The binder covers a helical surface on the putative catalytic core domain of a MazG NTP pyrophosphohydrolase from Turicibacter. On this surface, a stretch of nonpolar side chains lies beside a cluster of acidic ones.

Target sequence: MTTSDSAICRKVVEMFGADLQQMVAIEEIGELLQAISKRARGKDNRDNLAEEIADVEIMLEQLKYIHNCPIEVELWKAKKLDKLKSMVEGVRV

The starting design is a 66-residue minibinder with three helices: PSPAVALLVYLLRKRLRKSKGKAEAEGKIRYTRSVLERMVRENPGDAEIQDAYAQFKKIVAEYRAQ

Predicted starting complex, target first:
């Protein structure tokens, strides 16, 4: 996420408030779950999965600002990715 | 509109389009209206917030005309 894109997400939270944007995030996560489920049942053959992923990414950026945890999220990601790299090393490092 | 208002318009239109029926859509409209009315009241000189509320009203009118 670029600095400009993060600033837009933060501004939306400031304008609409945390409570509404958390409800929007819940809804967008639900839309992604439905898209994945439809694809798994052979019905979801649409380009819309990429749209649902993008919408969830936008909402996750907002949740990090709502809950003041962007640094903590990055630290957890780095830790988990290091663990995954170690697991893959036996196959392709 | 500003990039923030444009994003809000996109998300709101999608939420109304994806609603499972009129009752669900009207519930989303009611909650969003209460939030925006509070924001306008608390920030009376903010042109961006005024624009967001104006765009919200347009979206609601378009939805209800369908």
């Amino acid at each position: 996420m670029t600095t400009s894109d993060s600033a837009i997400c933060r501004k939306v939270v400031e304008m609409f408030g945390a409570d509404l944007q958390q409800m929007v995030a819940i809804e967008e996560i639900g839309e992604l779950l439905q898209a994945i489920s439809k694809r798994a049942r052979g019905k979801d053959n649409r380009d819309n999965l990429a749209e649902e992923i993008a919408d969830v990414e936008i909402m996750l950026e907002q949740l990090k600002y709502i809950h003041n945890c962007p640094i903590e999220v990055e630290l957890w990601k780095a830790k988990k990715l290091d663990k995954l790299k170690s697991m893959v090393e036996g196959v392709r490092v | 509109p500003s990039p923030a208002v444009a994003l809000l318009v996109y998300l709101l239109r999608k939420r109304l389009r994806k609603s499972k029926g009129k009752a669900e859509a009207e519930g989303k409209i009611r909650y969003t209206r209460s939030v925006l009315e509070r924001m306008v009241r608390e920030n009376p000189g903010d042109a961006e917030i005024q624009d967001a509320y104006a765009q919200f009203k347009k979206i609601v009118a378009e939805y209800r005309a369908q």

Read every effect on binding as a prediction drawn from modeled structures, with neither structure nor effect measured. Each variant is made from, and compared with, the working design, meaning the best one so far. Substitutions always refer to the binder.

## Variant 1: Y10R

Problem: What happens when arginine replaces Y10 in helix 1?

Solution: Y10R leaves predicted binding about the same. The tyrosine hydrogen-bonds to the target's E51 and D55 and rests against D55, whereas arginine forms a salt bridge with D55. One polar interaction may compensate for the others. The working design keeps Y10.

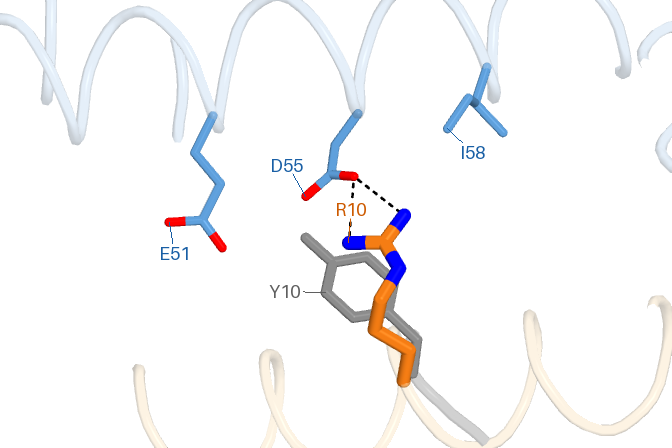
Y10R beside target E51, D55 and I58, with the old side chain in gray, the new one in orange and target residues in blue. Each close-up shows one of several predicted models, with close polar atoms joined by dashes; the discussion ignores those that don't recur across predictions.

## Variant 2: Y31M

Problem: How does methionine compare with Y31 in helix 2?

Solution: Y31M brings no clear predicted change. Both side chains lie against the target's L20 and M23, which suggests that a flexible nonpolar chain serves this patch as well as a ring. Y31 stays.

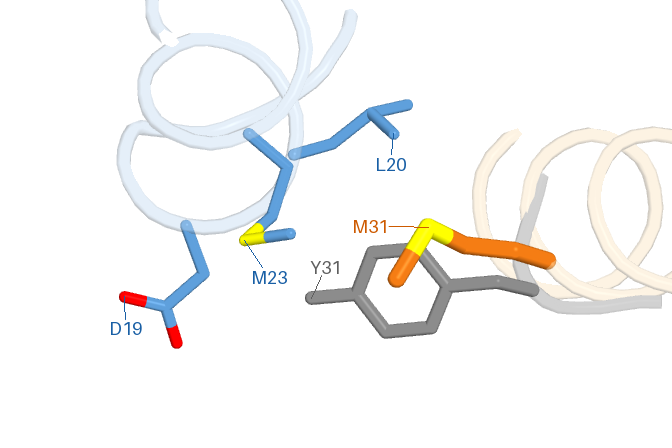
Y31M with target D19, L20 and M23.

## Variant 3: Q50R

Problem: What does a positive charge at Q50 in helix 3 do?

Solution: Q50R is predicted to be neutral and is not kept. Neither glutamine nor arginine makes a lasting contact with the target, so the added charge appears to have no partner.

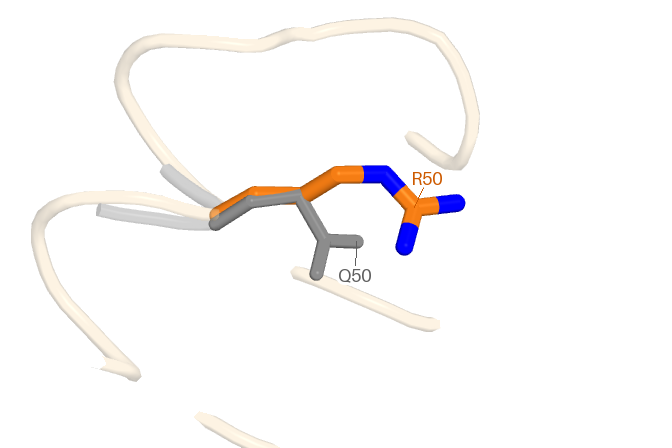
Q50R, with no target residue near enough to be shown.

## Variant 4: K14H

Problem: What follows from exchanging K14 in helix 1 for histidine?

Solution: K14H gives a predicted loss. The lysine forms salt bridges with the target's E28, E52 and D55. Histidine is shorter and mostly uncharged, so it probably suits this acidic cluster poorly, although the variant cannot be placed reliably on the target. K14 remains.

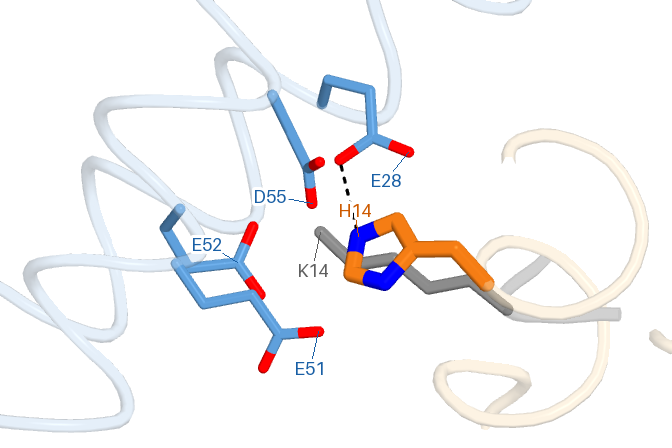
K14H among target E28, E51, E52 and D55.

## Variant 5: Y10Q+E48W

Problem: How does the binder fare with glutamine at Y10 in helix 1 and tryptophan at E48 in helix 3?

Solution: A predicted loss follows Y10Q+E48W, and neither substitution is kept. The pair removes both the hydrogen-bonding tyrosine and a glutamate that forms a salt bridge with target K11 and touches target M15. The new contacts are too uncertain to interpret, and neither substitution can be blamed alone.

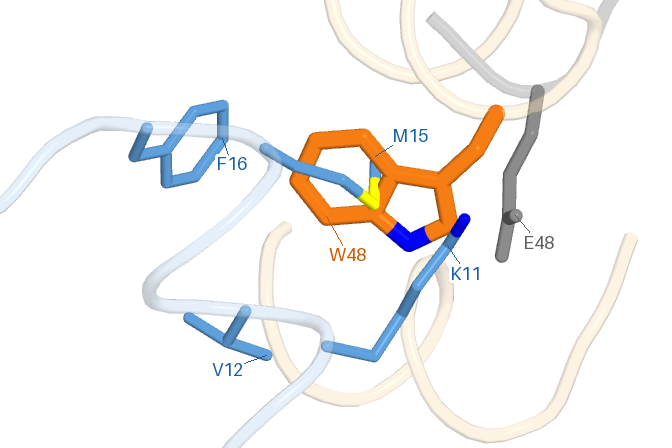
E48W, overlaid on the earlier design's pose, with target K11, V12, M15 and F16.

## Variant 6: L11F

Problem: What is the effect of phenylalanine at L11 in helix 1?

Solution: L11F produces a large predicted gain. Leucine touches only the target's M59, while phenylalanine also reaches V24, E28, D55 and I58. The broad ring appears to fill space between target helices, meeting nonpolar residues and perhaps the carbon portions of acidic ones. This variant becomes the working design.

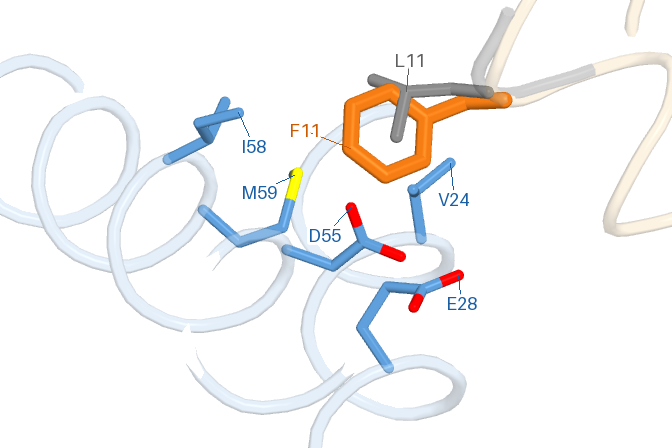
L11F with target V24, E28, D55, I58 and M59.

## Variant 7: K28F

Problem: What does phenylalanine do in place of K28 in helix 2?

Solution: For K28F, the prediction is a large loss. The lysine's salt bridge with target E27 gives way to a ring contact with target L20, and binder R15 loses touch with target V24. The new nonpolar contact evidently falls short of replacing these interactions. K28 stays.

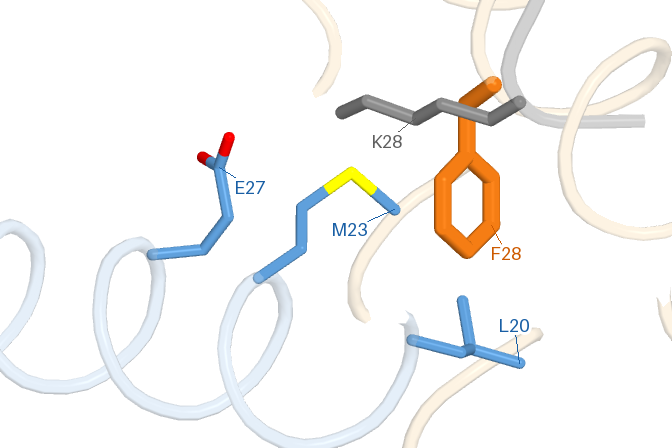
K28F near target L20, M23 and E27.

## Variant 8: K28R

Problem: How does arginine compare with lysine at the same position?

Solution: K28R leads to a predicted loss and is set aside. Both residues form a salt bridge with target E27, so the contacts do not explain the difference. Positive charge alone seems insufficient here.

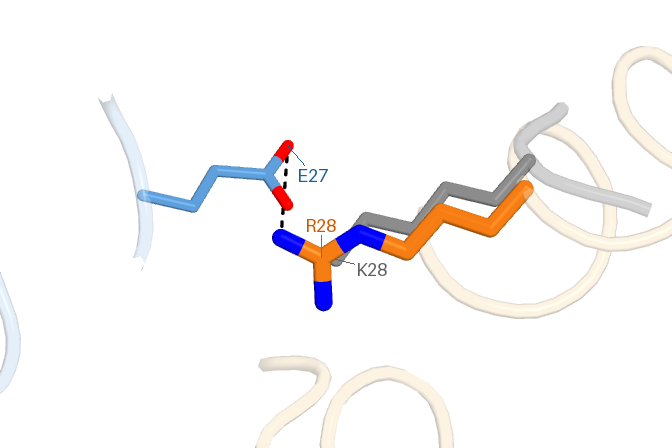
K28R beside target E27.

## Variant 9: R15P

Problem: What happens when proline takes the place of R15 in helix 1?

Solution: R15P causes a large predicted loss. Arginine lies along the target's V24 and E27 and pairs with the charge of E27. Proline lacks both that reach and that charge, and it may distort the helix because its backbone cannot donate a hydrogen bond. No dependable bound arrangement emerges, and R15 is retained.

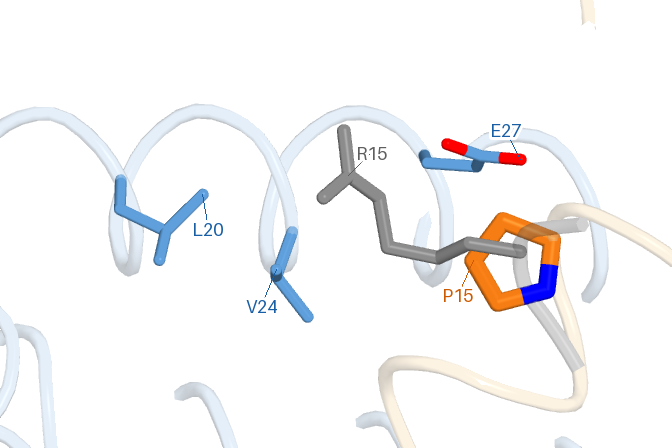
R15P with target L20, V24 and E27.

## Variant 10: Y10H+V35M

Problem: What comes of combining histidine at Y10 in helix 1 with methionine at V35 in helix 2?

Solution: Y10H+V35M shows a predicted loss. Histidine keeps the hydrogen bond to target D55 but drops the one to E51, while binder position 35 shifts its contact from target F16 to L20. Either change could be responsible, and neither is carried forward.

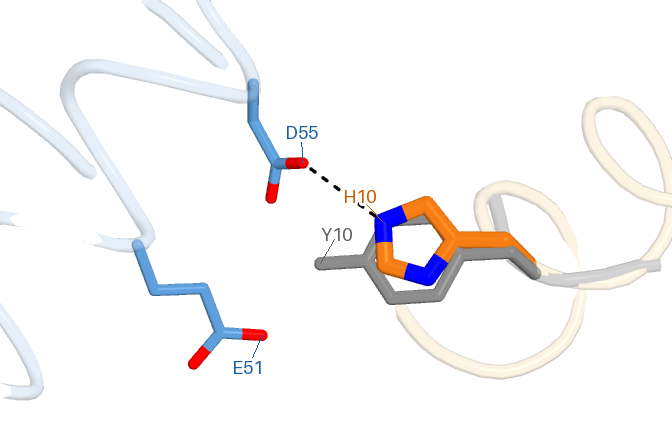
Y10H with target E51 and D55.

## Variant 11: K28Y

Problem: How does tyrosine, a ring bearing a hydroxyl, fare at K28 in helix 2?

Solution: K28Y results in a large predicted loss. Tyrosine settles against target M23 without replacing the salt bridge to E27, and binder R15 again parts from target V24. Both aromatic replacements rank far below lysine, which suggests that the charge pair matters, even though it is not enough for arginine. K28 remains.

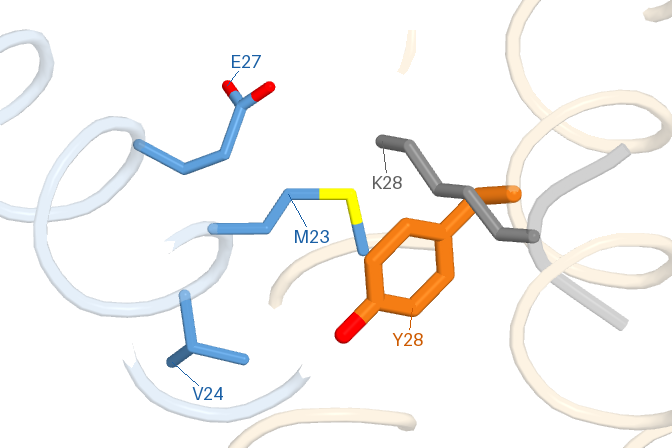
K28Y near target M23, V24 and E27.

## Variant 12: L7W

Problem: What is the effect of tryptophan at L7 in helix 1?

Solution: A large predicted loss accompanies L7W. Leucine sits against the target's V12 and I58. Tryptophan keeps V12 and reaches F16, Q21 and V24, but it leaves I58, and binder A4 loses its contact with target K11. The bulky ring may unseat this end of the helix despite touching more residues. L7 stays.

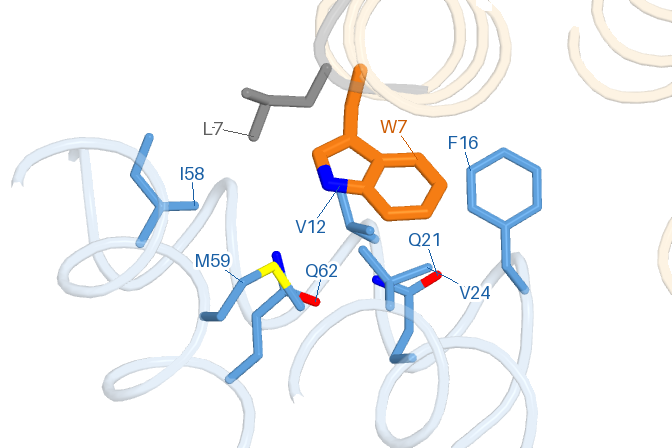
L7W with target V12, F16, Q21, V24, I58, M59 and Q62.

## Variant 13: P3V+Y10R

Problem: What do valine at P3 and arginine at Y10, both in helix 1, do together?

Solution: P3V+Y10R gives a predicted loss and is not adopted. Valine touches target I8 just as proline does, but arginine holds no steady contact where tyrosine bonds to target E51 and D55. Those missing bonds are a plausible cause. However, Y10R alone is neutral in the starting design, so the blame remains uncertain.

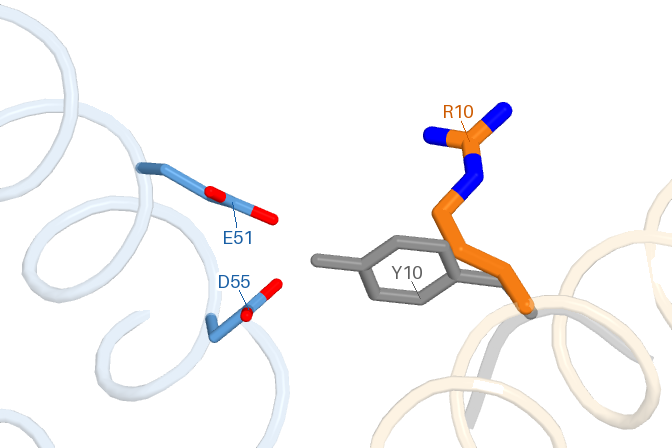
Y10R with target E51 and D55.

## Variant 14: L8F

Problem: How does phenylalanine compare with L8 in helix 1?

Solution: L8F yields a predicted gain. Both residues contact the target's F16, so there is no new partner to explain the result. The ring may simply cover that aromatic side chain more fully. The working design now carries L8F+L11F.

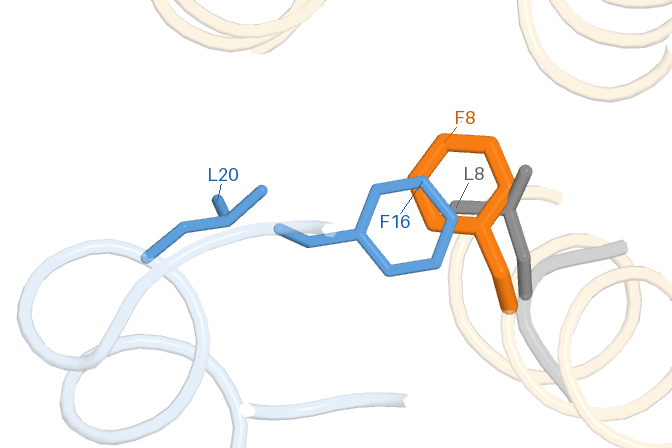
L8F beside target F16 and L20.

## Variant 15: M39A+I49L

Problem: What follows from alanine at M39 in helix 2 together with leucine at I49 in helix 3?

Solution: With M39A+I49L comes a predicted gain. The two positions trade roles at the target's M15. Alanine only grazes it where methionine presses against it, and leucine makes firm contact where isoleucine hardly reaches. Covering M15 from helix 3 may give a better fit, but neither substitution is tested alone. Both join the working design.

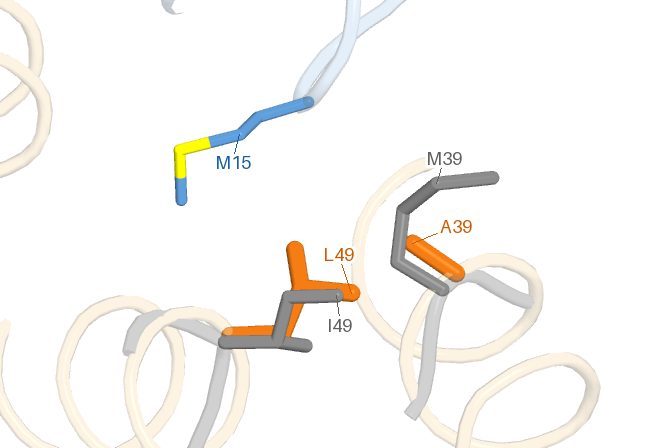
M39A+I49L around target M15.

## Variant 16: R15Y

Problem: What does tyrosine do in place of R15 in helix 1?

Solution: R15Y brings a predicted loss. Tyrosine still lies against the target's V24 and E27, but the salt bridge is gone, and binder E24 now sits close to the similarly negative target E27. Arginine's charge therefore seems to matter beyond the surface it covers. R15 is kept.

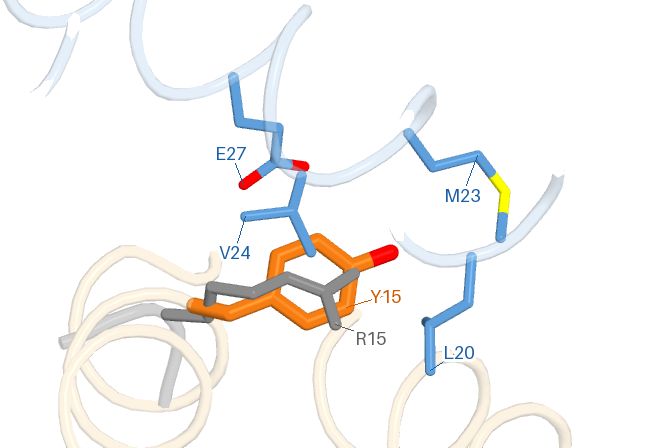
R15Y with target L20, M23, V24 and E27.

## Variant 17: D46S

Problem: What happens when serine replaces D46 in a binder loop?

Solution: After D46S, predicted binding is essentially unchanged. Neither residue engages the target steadily, which is consistent with a position outside the interface. D46 stays.

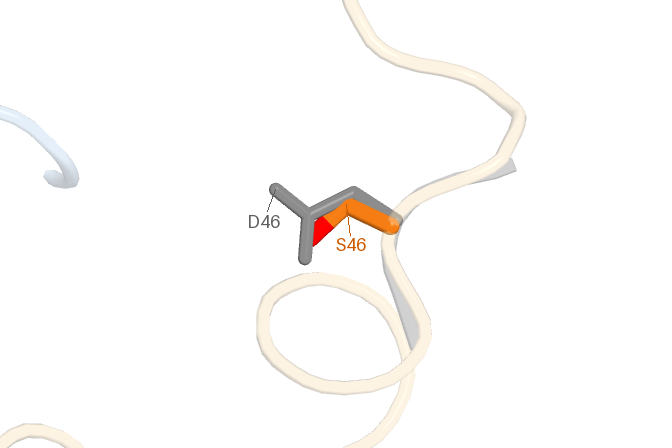
D46S, with no target residue close enough to draw.

## Variant 18: L7P

Problem: How does the binder fare with proline at L7 in helix 1?

Solution: The prediction for L7P is a loss. Proline only brushes the target's I8 and V12, giving up leucine's fit against V12 and I58. Binder A4 picks up a contact with target V12, apparently too little to compensate. Taken with L7W, this suggests a need for a medium-sized nonpolar side chain. L7 remains.

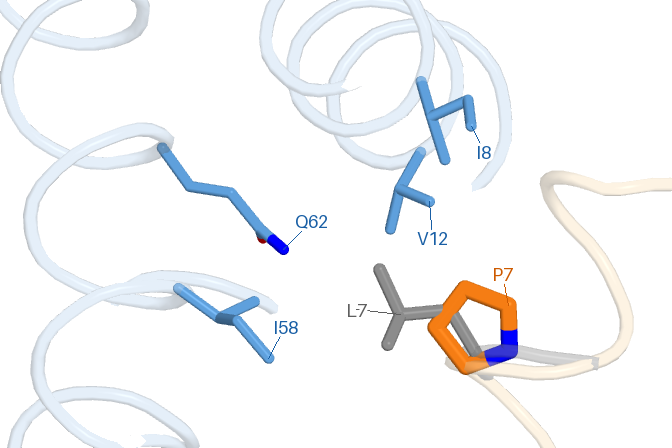
L7P near target I8, V12, I58 and Q62.

## Variant 19: Y31V

Problem: What is the effect of valine at Y31 in helix 2?

Solution: Y31V makes no appreciable difference to predicted binding and is not kept. Valine scarcely reaches target L20, whereas tyrosine covers L20 and M23. Since methionine is also tolerated, this contact probably contributes little.

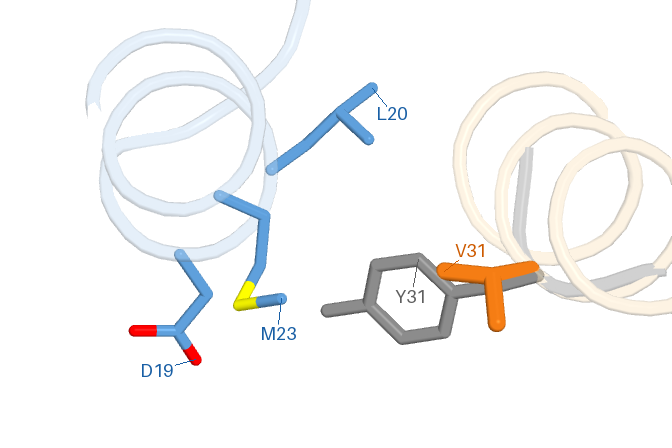
Y31V with target D19, L20 and M23.

## What this target wants from a binder

The best design overall is variant 15, which carries L8F+L11F+M39A+I49L and shows a large predicted gain over the start, with a confidently modeled interface.

Final sequence: PSPAVALFVYFLRKRLRKSKGKAEAEGKIRYTRSVLERAVRENPGDAELQDAYAQFKKIVAEYRAQ

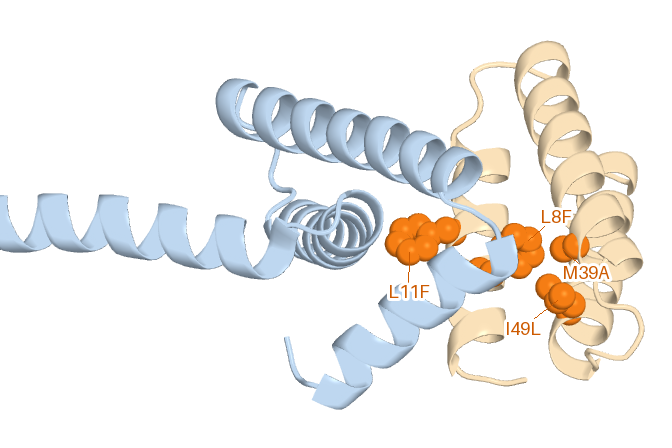
The final complex, with the target in pale blue, the binder in pale orange and the side chains that differ from the start as orange spheres.

The predictions favor a nonpolar core on binder helix 1, with each side chain sized to its site. Phenylalanine at position 11, reaching target V24, I58 and M59, gives the largest predicted gain. Phenylalanine at position 8 suits target F16, and leucine at position 7 suits target V12 and I58. Near target M15, binder A39 and L49 are favored as a pair.

Facing the acidic cluster, the predictions favor particular positive residues. Binder K14 meets target E28, E52 and D55, while binder R15 and K28 both meet target E27. Binder positions 31, 46 and 50 tolerate the substitutions tried. Binder Y10 is less certain, since its one solo replacement is neutral but every paired change involving it gives a predicted loss.

On the binder, the predictions argue against proline at positions 7 and 15, tryptophan at position 7, and uncharged rings at positions 14, 15 and 28. At position 28, they favor lysine even over arginine.